# Antibody variants at the surface of ribonuclease VapC

The target is ribonuclease VapC from Mesorhizobium.

Target sequence: MSLFIDASAVVALLRPEPTAGELAARMDAHGGPFFISAIVRFETAMALARSKTPLPSPIQPAAVAKANAAVDRFVQDLGIGEVLISAEVGRLAIEAARSYGKGVDSPAQLNMGDCFSYACCKAYNLALLYTGQDFKKTDIG

Starting antibody Fv: VH: QVQLQESGPGLVKPSQTLSLTCSFSGFSLDFIFLAIGWIRQPSGKGLEWLAYIKSNDKKAYNPSLKSRLTISKDTSKNQVSLKITSVTAADTAVYFCARLVRLFFNYWGQGTLVTVSS VL: DIQMTQSTSSLSASVGDRVTITCRASQRIDNRLAWYQQKPGKAVKLLIYYANMLWSGVPSRFSGSGSGTDYTLTISSLQQEDFATYFCQQAYSSSLTFGQGTKLEIK

This is the structural model for those sequences.
Amino acid sequence: MSLFIDASAVVALLRPEPTAGELAARMDAHGGPFFISAIVRFETAMALARSKTPLPSPIQPAAVAKANAAVDRFVQDLGIGEVLISAEVGRLAIEAARSYGKGVDSPAQLNMGDCFSYACCKAYNLALLYTGQDFKKTDIG
Amino acid sequence: QVQLQESGPGLVKPSQTLSLTCSFSGFSLDFIFLAIGWIRQPSGKGLEWLAYIKSNDKKAYNPSLKSRLTISKDTSKNQVSLKITSVTAADTAVYFCARLVRLFFNYWGQGTLVTVSS
Amino acid sequence: DIQMTQSTSSLSASVGDRVTITCRASQRIDNRLAWYQQKPGKAVKLLIYYANMLWSGVPSRFSGSGSGTDYTLTISSLQQEDFATYFCQQAYSSSLTFGQGTKLEIK
């Protein structure tokens, strides 16, 4: 089955975090193609740029450009496909927020990016790759 | 930009060892998903995979040639080398190196001709 | 080893034609198949990977399809620059194998 890569996993690989090696090994063992969405790309770029700029300082435009270039290189090197954020994905993301969202205080505590990753997996029949506890209390975790 | 270039001896005598070097630029062989592989093509024939080496030093060899093949890397020089021992005329071919991602060859060198002749 | 068979060694077609090239695997390969284009004097290019995914920079007239053991490369409207030899390759096992190639000749 094809994998959708959540921003949590992409950030872990690109910072890198201590778990990057294990995560890369899990991805390498997977036999199907990888996918992201525009939301994953955006969240990853912003997280990488923020990691270079401690709060409360504003992120510099050059740091955003550098982070986006790093995401582009990662996507290109792995041949990662991009799935569209369609009207159906938007509807499914709202349903994810209703069932699992932080805003309704669900035990799953999904934020906006998580809801869109969930929605893409449902709309395109993809398995989810993520780090941490973000999706464990969902039906795709 | 990703580039790969093969270098080799051009002419090798039978029974000798053929040594090939792949020099690459535009990326580093330090990401676990990346590998460099070797493929050859005898004149007028199809493509035959020989070996690959992953960034983590894991290797794979074509089973029919495994006893004669050695692949290695020097990450400080951005180079991957292939040796083929005990060559015969059957080893005459154009030799390509290529970058692998998930066992697909996404960028290839131009190839270098090696002729095995007395 | 997984044998990859391209039953047609050579095809002739005209600019604008729809062209189909086939590849058969000796066992199921779960869509782990790539298509390559080779032109004399040029580096080989990846066109399609995972049976149906278009590689970056490849024109949209190229597409791949198939499943199980039977796979197809399609060129929807043949262009002059598409004169080349096309190879399939399985990536299912670590013992990688290629089809023998199909040479596409433009009338």

Every structure and outcome described here is a computational prediction, and none has been measured in a laboratory.

## The light chain at the target's G31–P33 loop

The first candidate carries L:Y50R (H: and L: mark the antibody's heavy and light chains, each numbered sequentially, and target residues have no prefix). The original tyrosine, in CDR-L2, rests against G32 and P33. The edit is predicted to destabilize the complex relative to the parent sequence, meaning the best design so far. Arginine touches G31 instead, and although L:R32 gains a hydrogen bond to the A29 backbone, H:V101, H:R102 and L:Y49 each lose a contact. A long, charged side chain here may shift how both chains sit on the target.

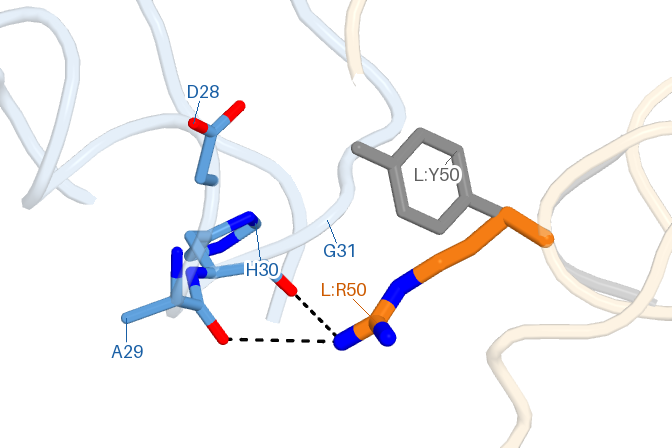
L:Y50R near D28, A29, H30 and G31, with the old binder laid onto the new pose, the old side chain in gray, the new one in orange and target residues in blue. Here and below, any dashes link polar atoms that lie close in one sampled model; the description keeps to bonds found in a majority of the models.

In CDR-L1, L:R32Q replaces an arginine that lies against G31. Predicted stability is essentially unchanged, and the parent sequence keeps arginine. Glutamine preserves the contact and adds a hydrogen bond to the G31 backbone, which suggests that this position does not require a positive charge.

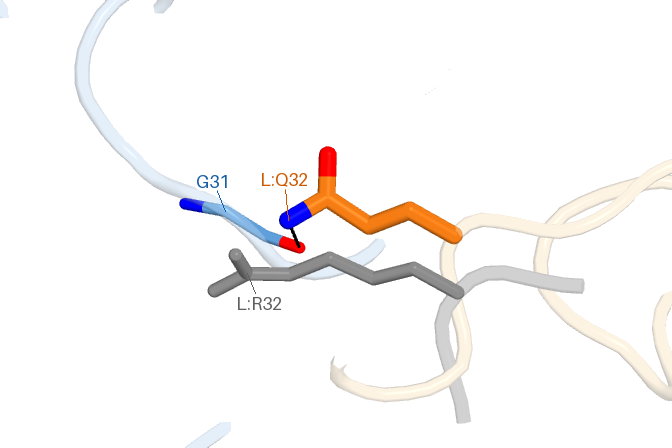
L:R32Q beside target residue G31.

## The heavy chain against the target helices

H:F33G removes a CDR-H1 ring that touches the helical residues A24, M27 and L78. The complex is predicted to be about as stable as before, and the edit is not adopted. Glycine only grazes L78, while CDR-H3 exchanges some contacts for others, including a new hydrogen bond from H:R102 to the L78 backbone. These adjustments may compensate for the loss, or the bulky ring may cost about as much to accommodate as its contacts return.

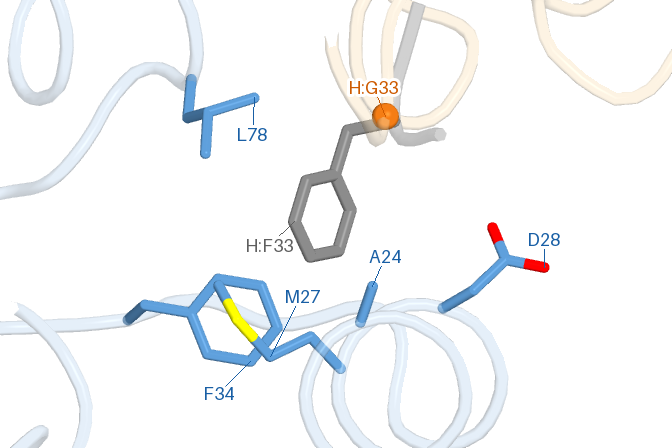
H:F33G with A24, M27, D28, F34 and L78 of the target.

The next candidate, H:V101N, puts a polar amide in place of a CDR-H3 valine that sits against D77 and L78. This edit is predicted to destabilize the complex. Asparagine keeps both contacts and bonds to the D77 backbone; elsewhere, contacts with G31 increase and H:R102 loses its bond to H30. A plausible reason for the outcome is that the new bonds do not repay the cost of stripping water from an amide beside hydrophobic L78.

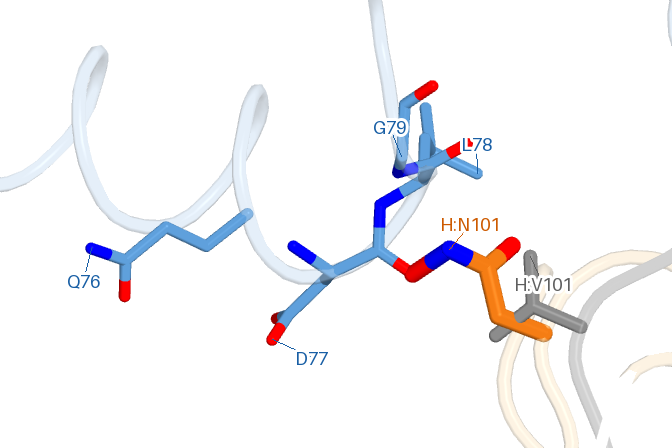
H:V101N alongside the target segment from Q76 to G79.

H:V101H exchanges the same valine, with its contacts to D77 and L78, for histidine. Here the prediction is a strong destabilization. No reliable pose emerges, so new contacts cannot be assigned, although the ring may simply be too large and polar for the site. Valine stays.

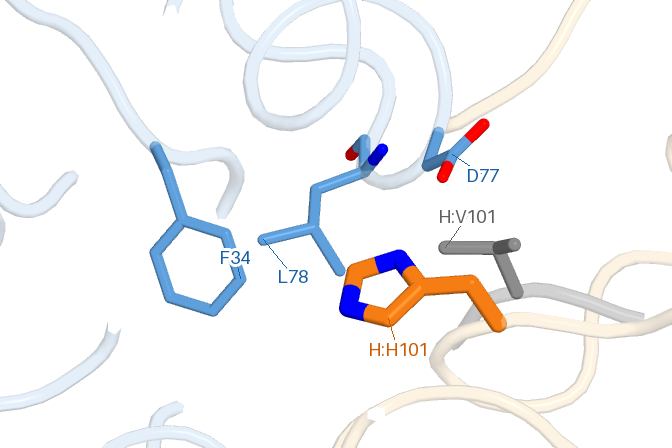
H:V101H with target residues F34, D77 and L78.

## The loop through F35 and the helix end at D77

L:M53L alters a CDR-L2 methionine that spans P33 and F35. The substitution is predicted to destabilize the complex and is set aside. Leucine still meets P33 but no longer reaches F35. Both side chains are hydrophobic, so the difference probably lies in the reach and flexibility of unbranched methionine.

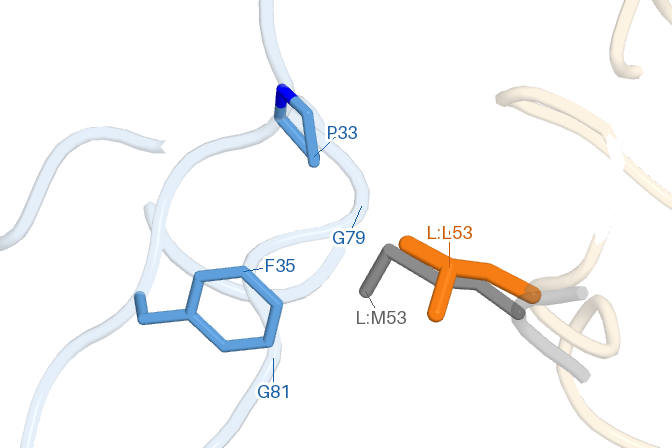
L:M53L near P33, F35, G79 and G81.

In CDR-H3, H:R102L replaces an arginine that hydrogen-bonds to the backbone of H30 and G32 and leans on F34. A destabilized complex is predicted, so the parent sequence stands. Leucine contacts D28, F34 and L78, and a few contacts appear elsewhere, but both of the arginine's hydrogen bonds disappear. A purely nonpolar side chain may be a poor neighbor for the exposed backbone of this loop.

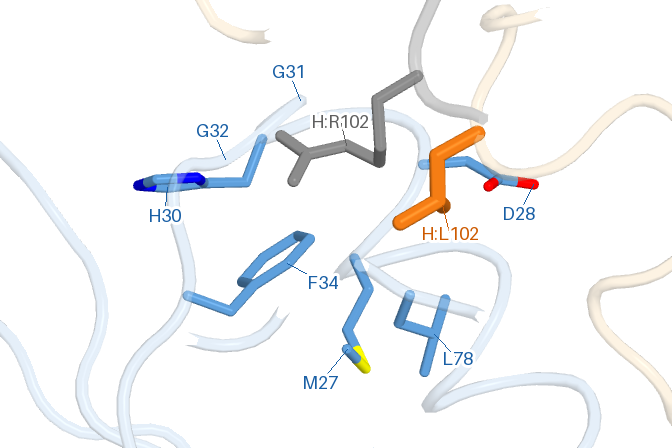
H:R102L among M27, D28, H30 to G32, F34 and L78.

H:N106K introduces lysine at a CDR-H3 asparagine that only brushes D77. It is predicted to destabilize the complex severely. Lysine forms hydrogen bonds to the backbone of Q76 and D77, yet H:R102 loses its bond to H30, L:M53 leaves P33 and L:W55 leaves G79. The added length and charge appear to gain local bonds at the expense of the wider fit, without producing a salt bridge to D77.

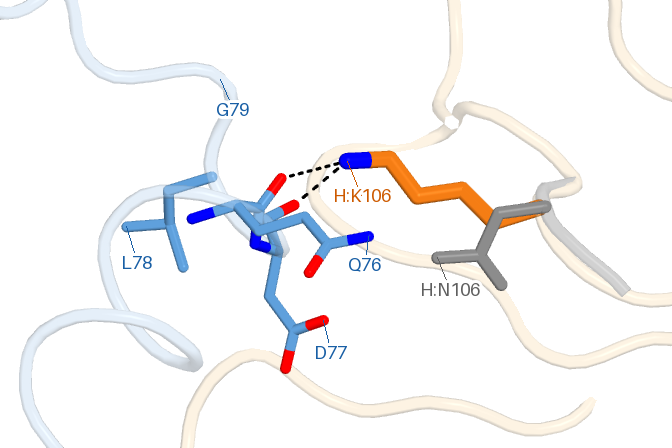
H:N106K beside Q76 to G79, with the old binder superimposed on the new pose.

L:Y50Q substitutes glutamine for the tyrosine that covers G32 and P33. The predicted effect is neutral, and tyrosine is retained. Glutamine touches G31 and bonds to its backbone, and H:R102 trades its bond to H30 for one to G31, while L:Y49 and L:M53 lose some packing. Since arginine also gives up G32 and P33 but fares worse, an uncharged side chain that bonds to the loop seems better able to make up for the ring.

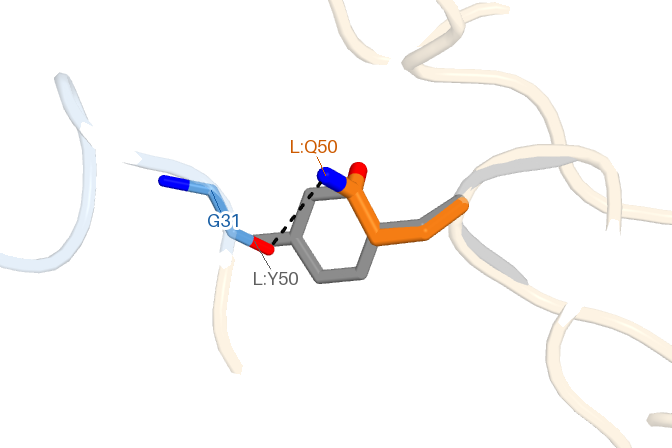
L:Y50Q at G31, with the old binder superimposed on the new pose.

## The patch around M27, L78 and G79

H:F33L puts leucine in place of the phenylalanine that contacts A24, M27 and L78. The edit is predicted to stabilize the complex, and this candidate becomes the parent sequence. Leucine settles against M27, D28 and L78, while H:V101 loses its contact with D77. Given that glycine merely matches phenylalanine, the likely explanation is that a medium-sized aliphatic group provides hydrophobic packing without the difficulty of fitting a rigid ring.

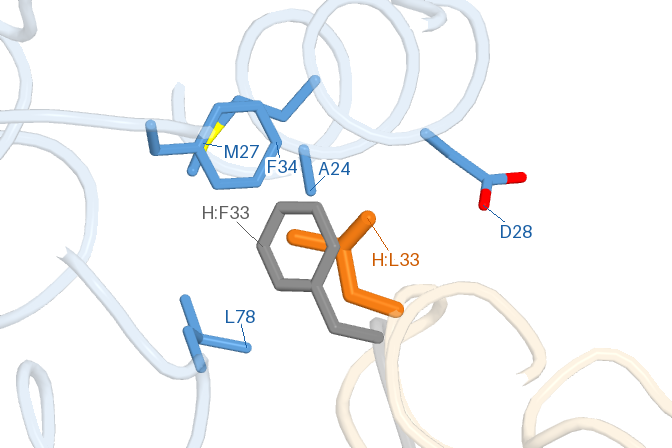
H:F33L facing A24, M27, D28, F34 and L78.

On this background, L:W55K replaces a CDR-L2 tryptophan that lies over G79. Predicted stability hardly moves, and the edit is not carried forward. Lysine makes no persistent contact with the target, which implies that the tryptophan's contact contributes little.

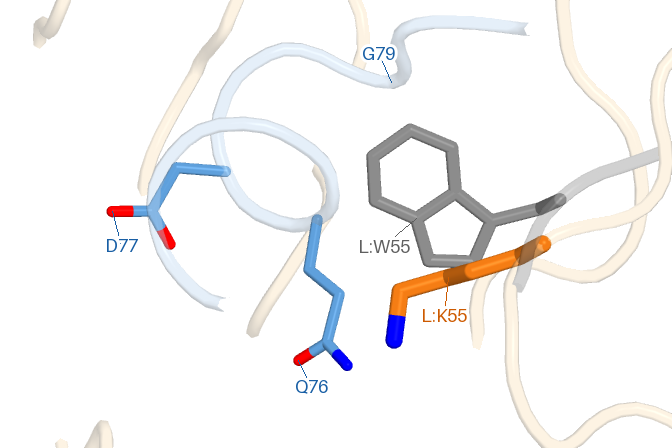
L:W55K with target residues Q76, D77 and G79.

H:L33P changes the leucine that now meets M27, D28 and L78. Proline is predicted to destabilize the complex. It retains only L78, and contacts along the target loop rearrange, with H:R102 losing its bond to G32. Its compact ring probably cannot span the patch, and its restricted backbone may also reshape CDR-H1.

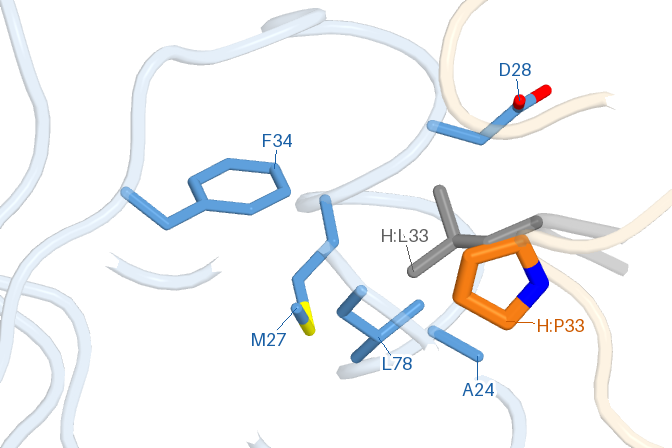
H:L33P opposite A24, M27, D28, F34 and L78.

## The heavy-chain loops from D77 across to A24

H:R99Y replaces the CDR-H3 arginine that forms a salt bridge with D77. The result is a predicted destabilization, and arginine remains. Tyrosine scarcely reaches D77, and the bond from H:R102 to G32 is lost as well. The simplest reading is that a neutral ring cannot stand in for a positive partner to the carboxylate.

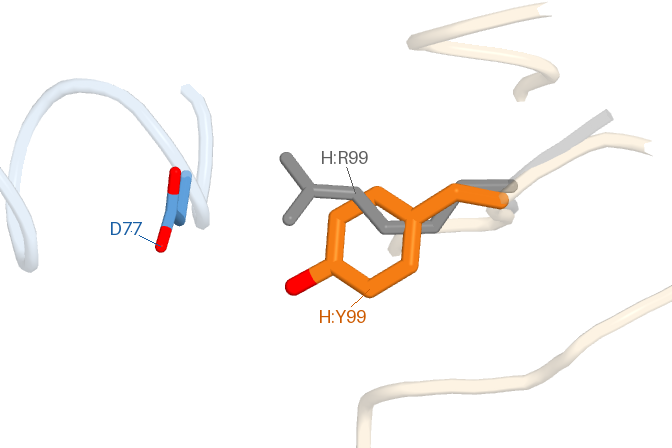
H:R99Y next to target residue D77.

H:V101L lengthens a valine that, in the current parent sequence, rests on L78 alone. This too is predicted to destabilize the complex. Leucine touches the same residue, so the contacts do not explain the difference. Taken with asparagine and histidine, the result suggests a preference for valine's compact, nonpolar, beta-branched shape.

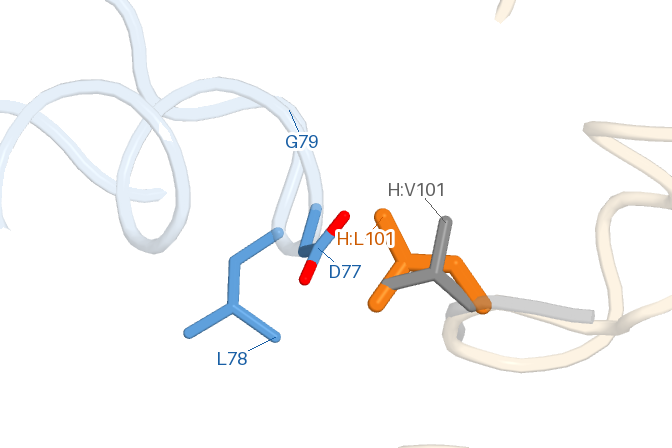
H:V101L beside D77, L78 and G79.

H:R102Q places glutamine where arginine contacts F34 and bonds to the backbone of H30 and G32. The edit is predicted to stabilize the complex and joins H:F33L in the parent sequence. Glutamine lies against G31 and F34 without either of those bonds. The light chain, however, engages the loop more fully: L:R32 bonds to the G32 backbone, and L:Y50 both touches G31 and bonds to its backbone. A shorter, neutral side chain may let the light chain close on the loop while remaining, unlike leucine, polar enough to sit beside it.

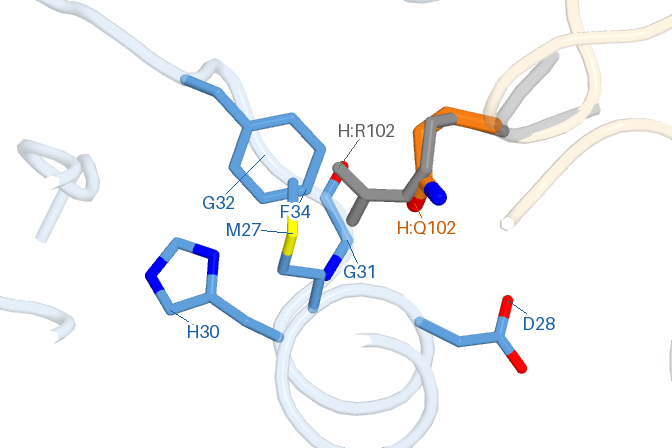
H:R102Q among M27, D28, H30, G31, G32 and F34.

With that glutamine in place, H:L33G removes a leucine side chain that now touches A24, M27, D28 and L78. Its removal is predicted to destabilize the complex, so leucine is kept. Glycine makes only marginal contact with L78, and the lost packing is the probable cause. The same residue is neutral as a replacement for phenylalanine, which shows how an outcome depends on the parent sequence used for comparison.

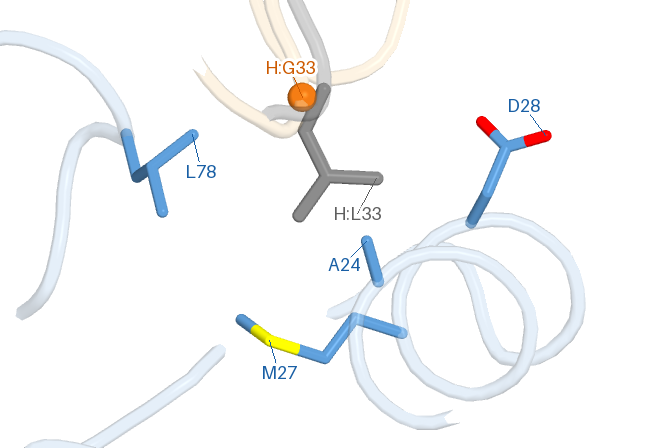
H:L33G with A24, M27, D28 and L78 of the target.

H:N106Q extends by one methylene an asparagine that now hydrogen-bonds to the D77 backbone. It is predicted neither to stabilize nor to destabilize the complex appreciably, and asparagine stays. Glutamine preserves the bond, while L:W55 loses its apparently dispensable contact with G79. The position seems to accept a neutral amide of either length.

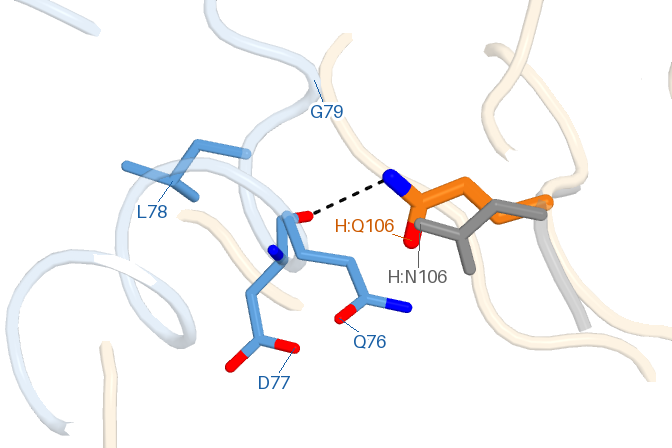
H:N106Q along the target segment from Q76 to G79.

## The interface as a whole

The highest-ranked design carries H:F33L and H:R102Q, which together are predicted to stabilize the complex greatly relative to the starting antibody. Its interface is modelled with confidence.

Final Fv sequence: VH: QVQLQESGPGLVKPSQTLSLTCSFSGFSLDFILLAIGWIRQPSGKGLEWLAYIKSNDKKAYNPSLKSRLTISKDTSKNQVSLKITSVTAADTAVYFCARLVQLFFNYWGQGTLVTVSS VL: DIQMTQSTSSLSASVGDRVTITCRASQRIDNRLAWYQQKPGKAVKLLIYYANMLWSGVPSRFSGSGSGTDYTLTISSLQQEDFATYFCQQAYSSSLTFGQGTKLEIK

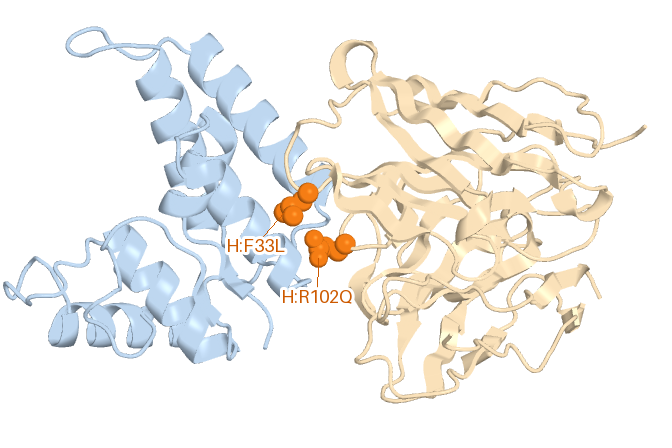
The whole final complex, with the target in pale blue, the binder in pale orange and side chains that differ from the start as orange spheres.

Against the VapC helices, the predictions favor hydrophobic side chains of closely matched size: leucine at H:33, across A24, M27, D28 and L78, and valine at H:101, against L78. At D77 they favor a salt bridge from H:R99 and a neutral amide at H:106 for the backbone. H:K54 pairs with D28, and H:F31 and H:I32 touch F74 and A24 respectively, although no candidate tests their importance.

Along the loop from G31 to F35, the predictions favor glutamine at H:102, methionine at L:53, and light-chain residues able to hydrogen-bond to the backbone. L:R32 and L:Y50 fill that role, and glutamine is tolerated at either position in the starting background. At G79, L:Y49 supplies an untested backbone bond, while L:W55 appears replaceable.

The predictions weigh most heavily against histidine at H:101 and lysine at H:106. They also disfavor glycine or proline in place of leucine at H:33, tyrosine at H:99, asparagine or leucine at H:101, leucine at H:102 or L:53, and arginine at L:50. On this surface, they reward a side chain of suitable size and polarity more reliably than one that simply adds a hydrogen bond.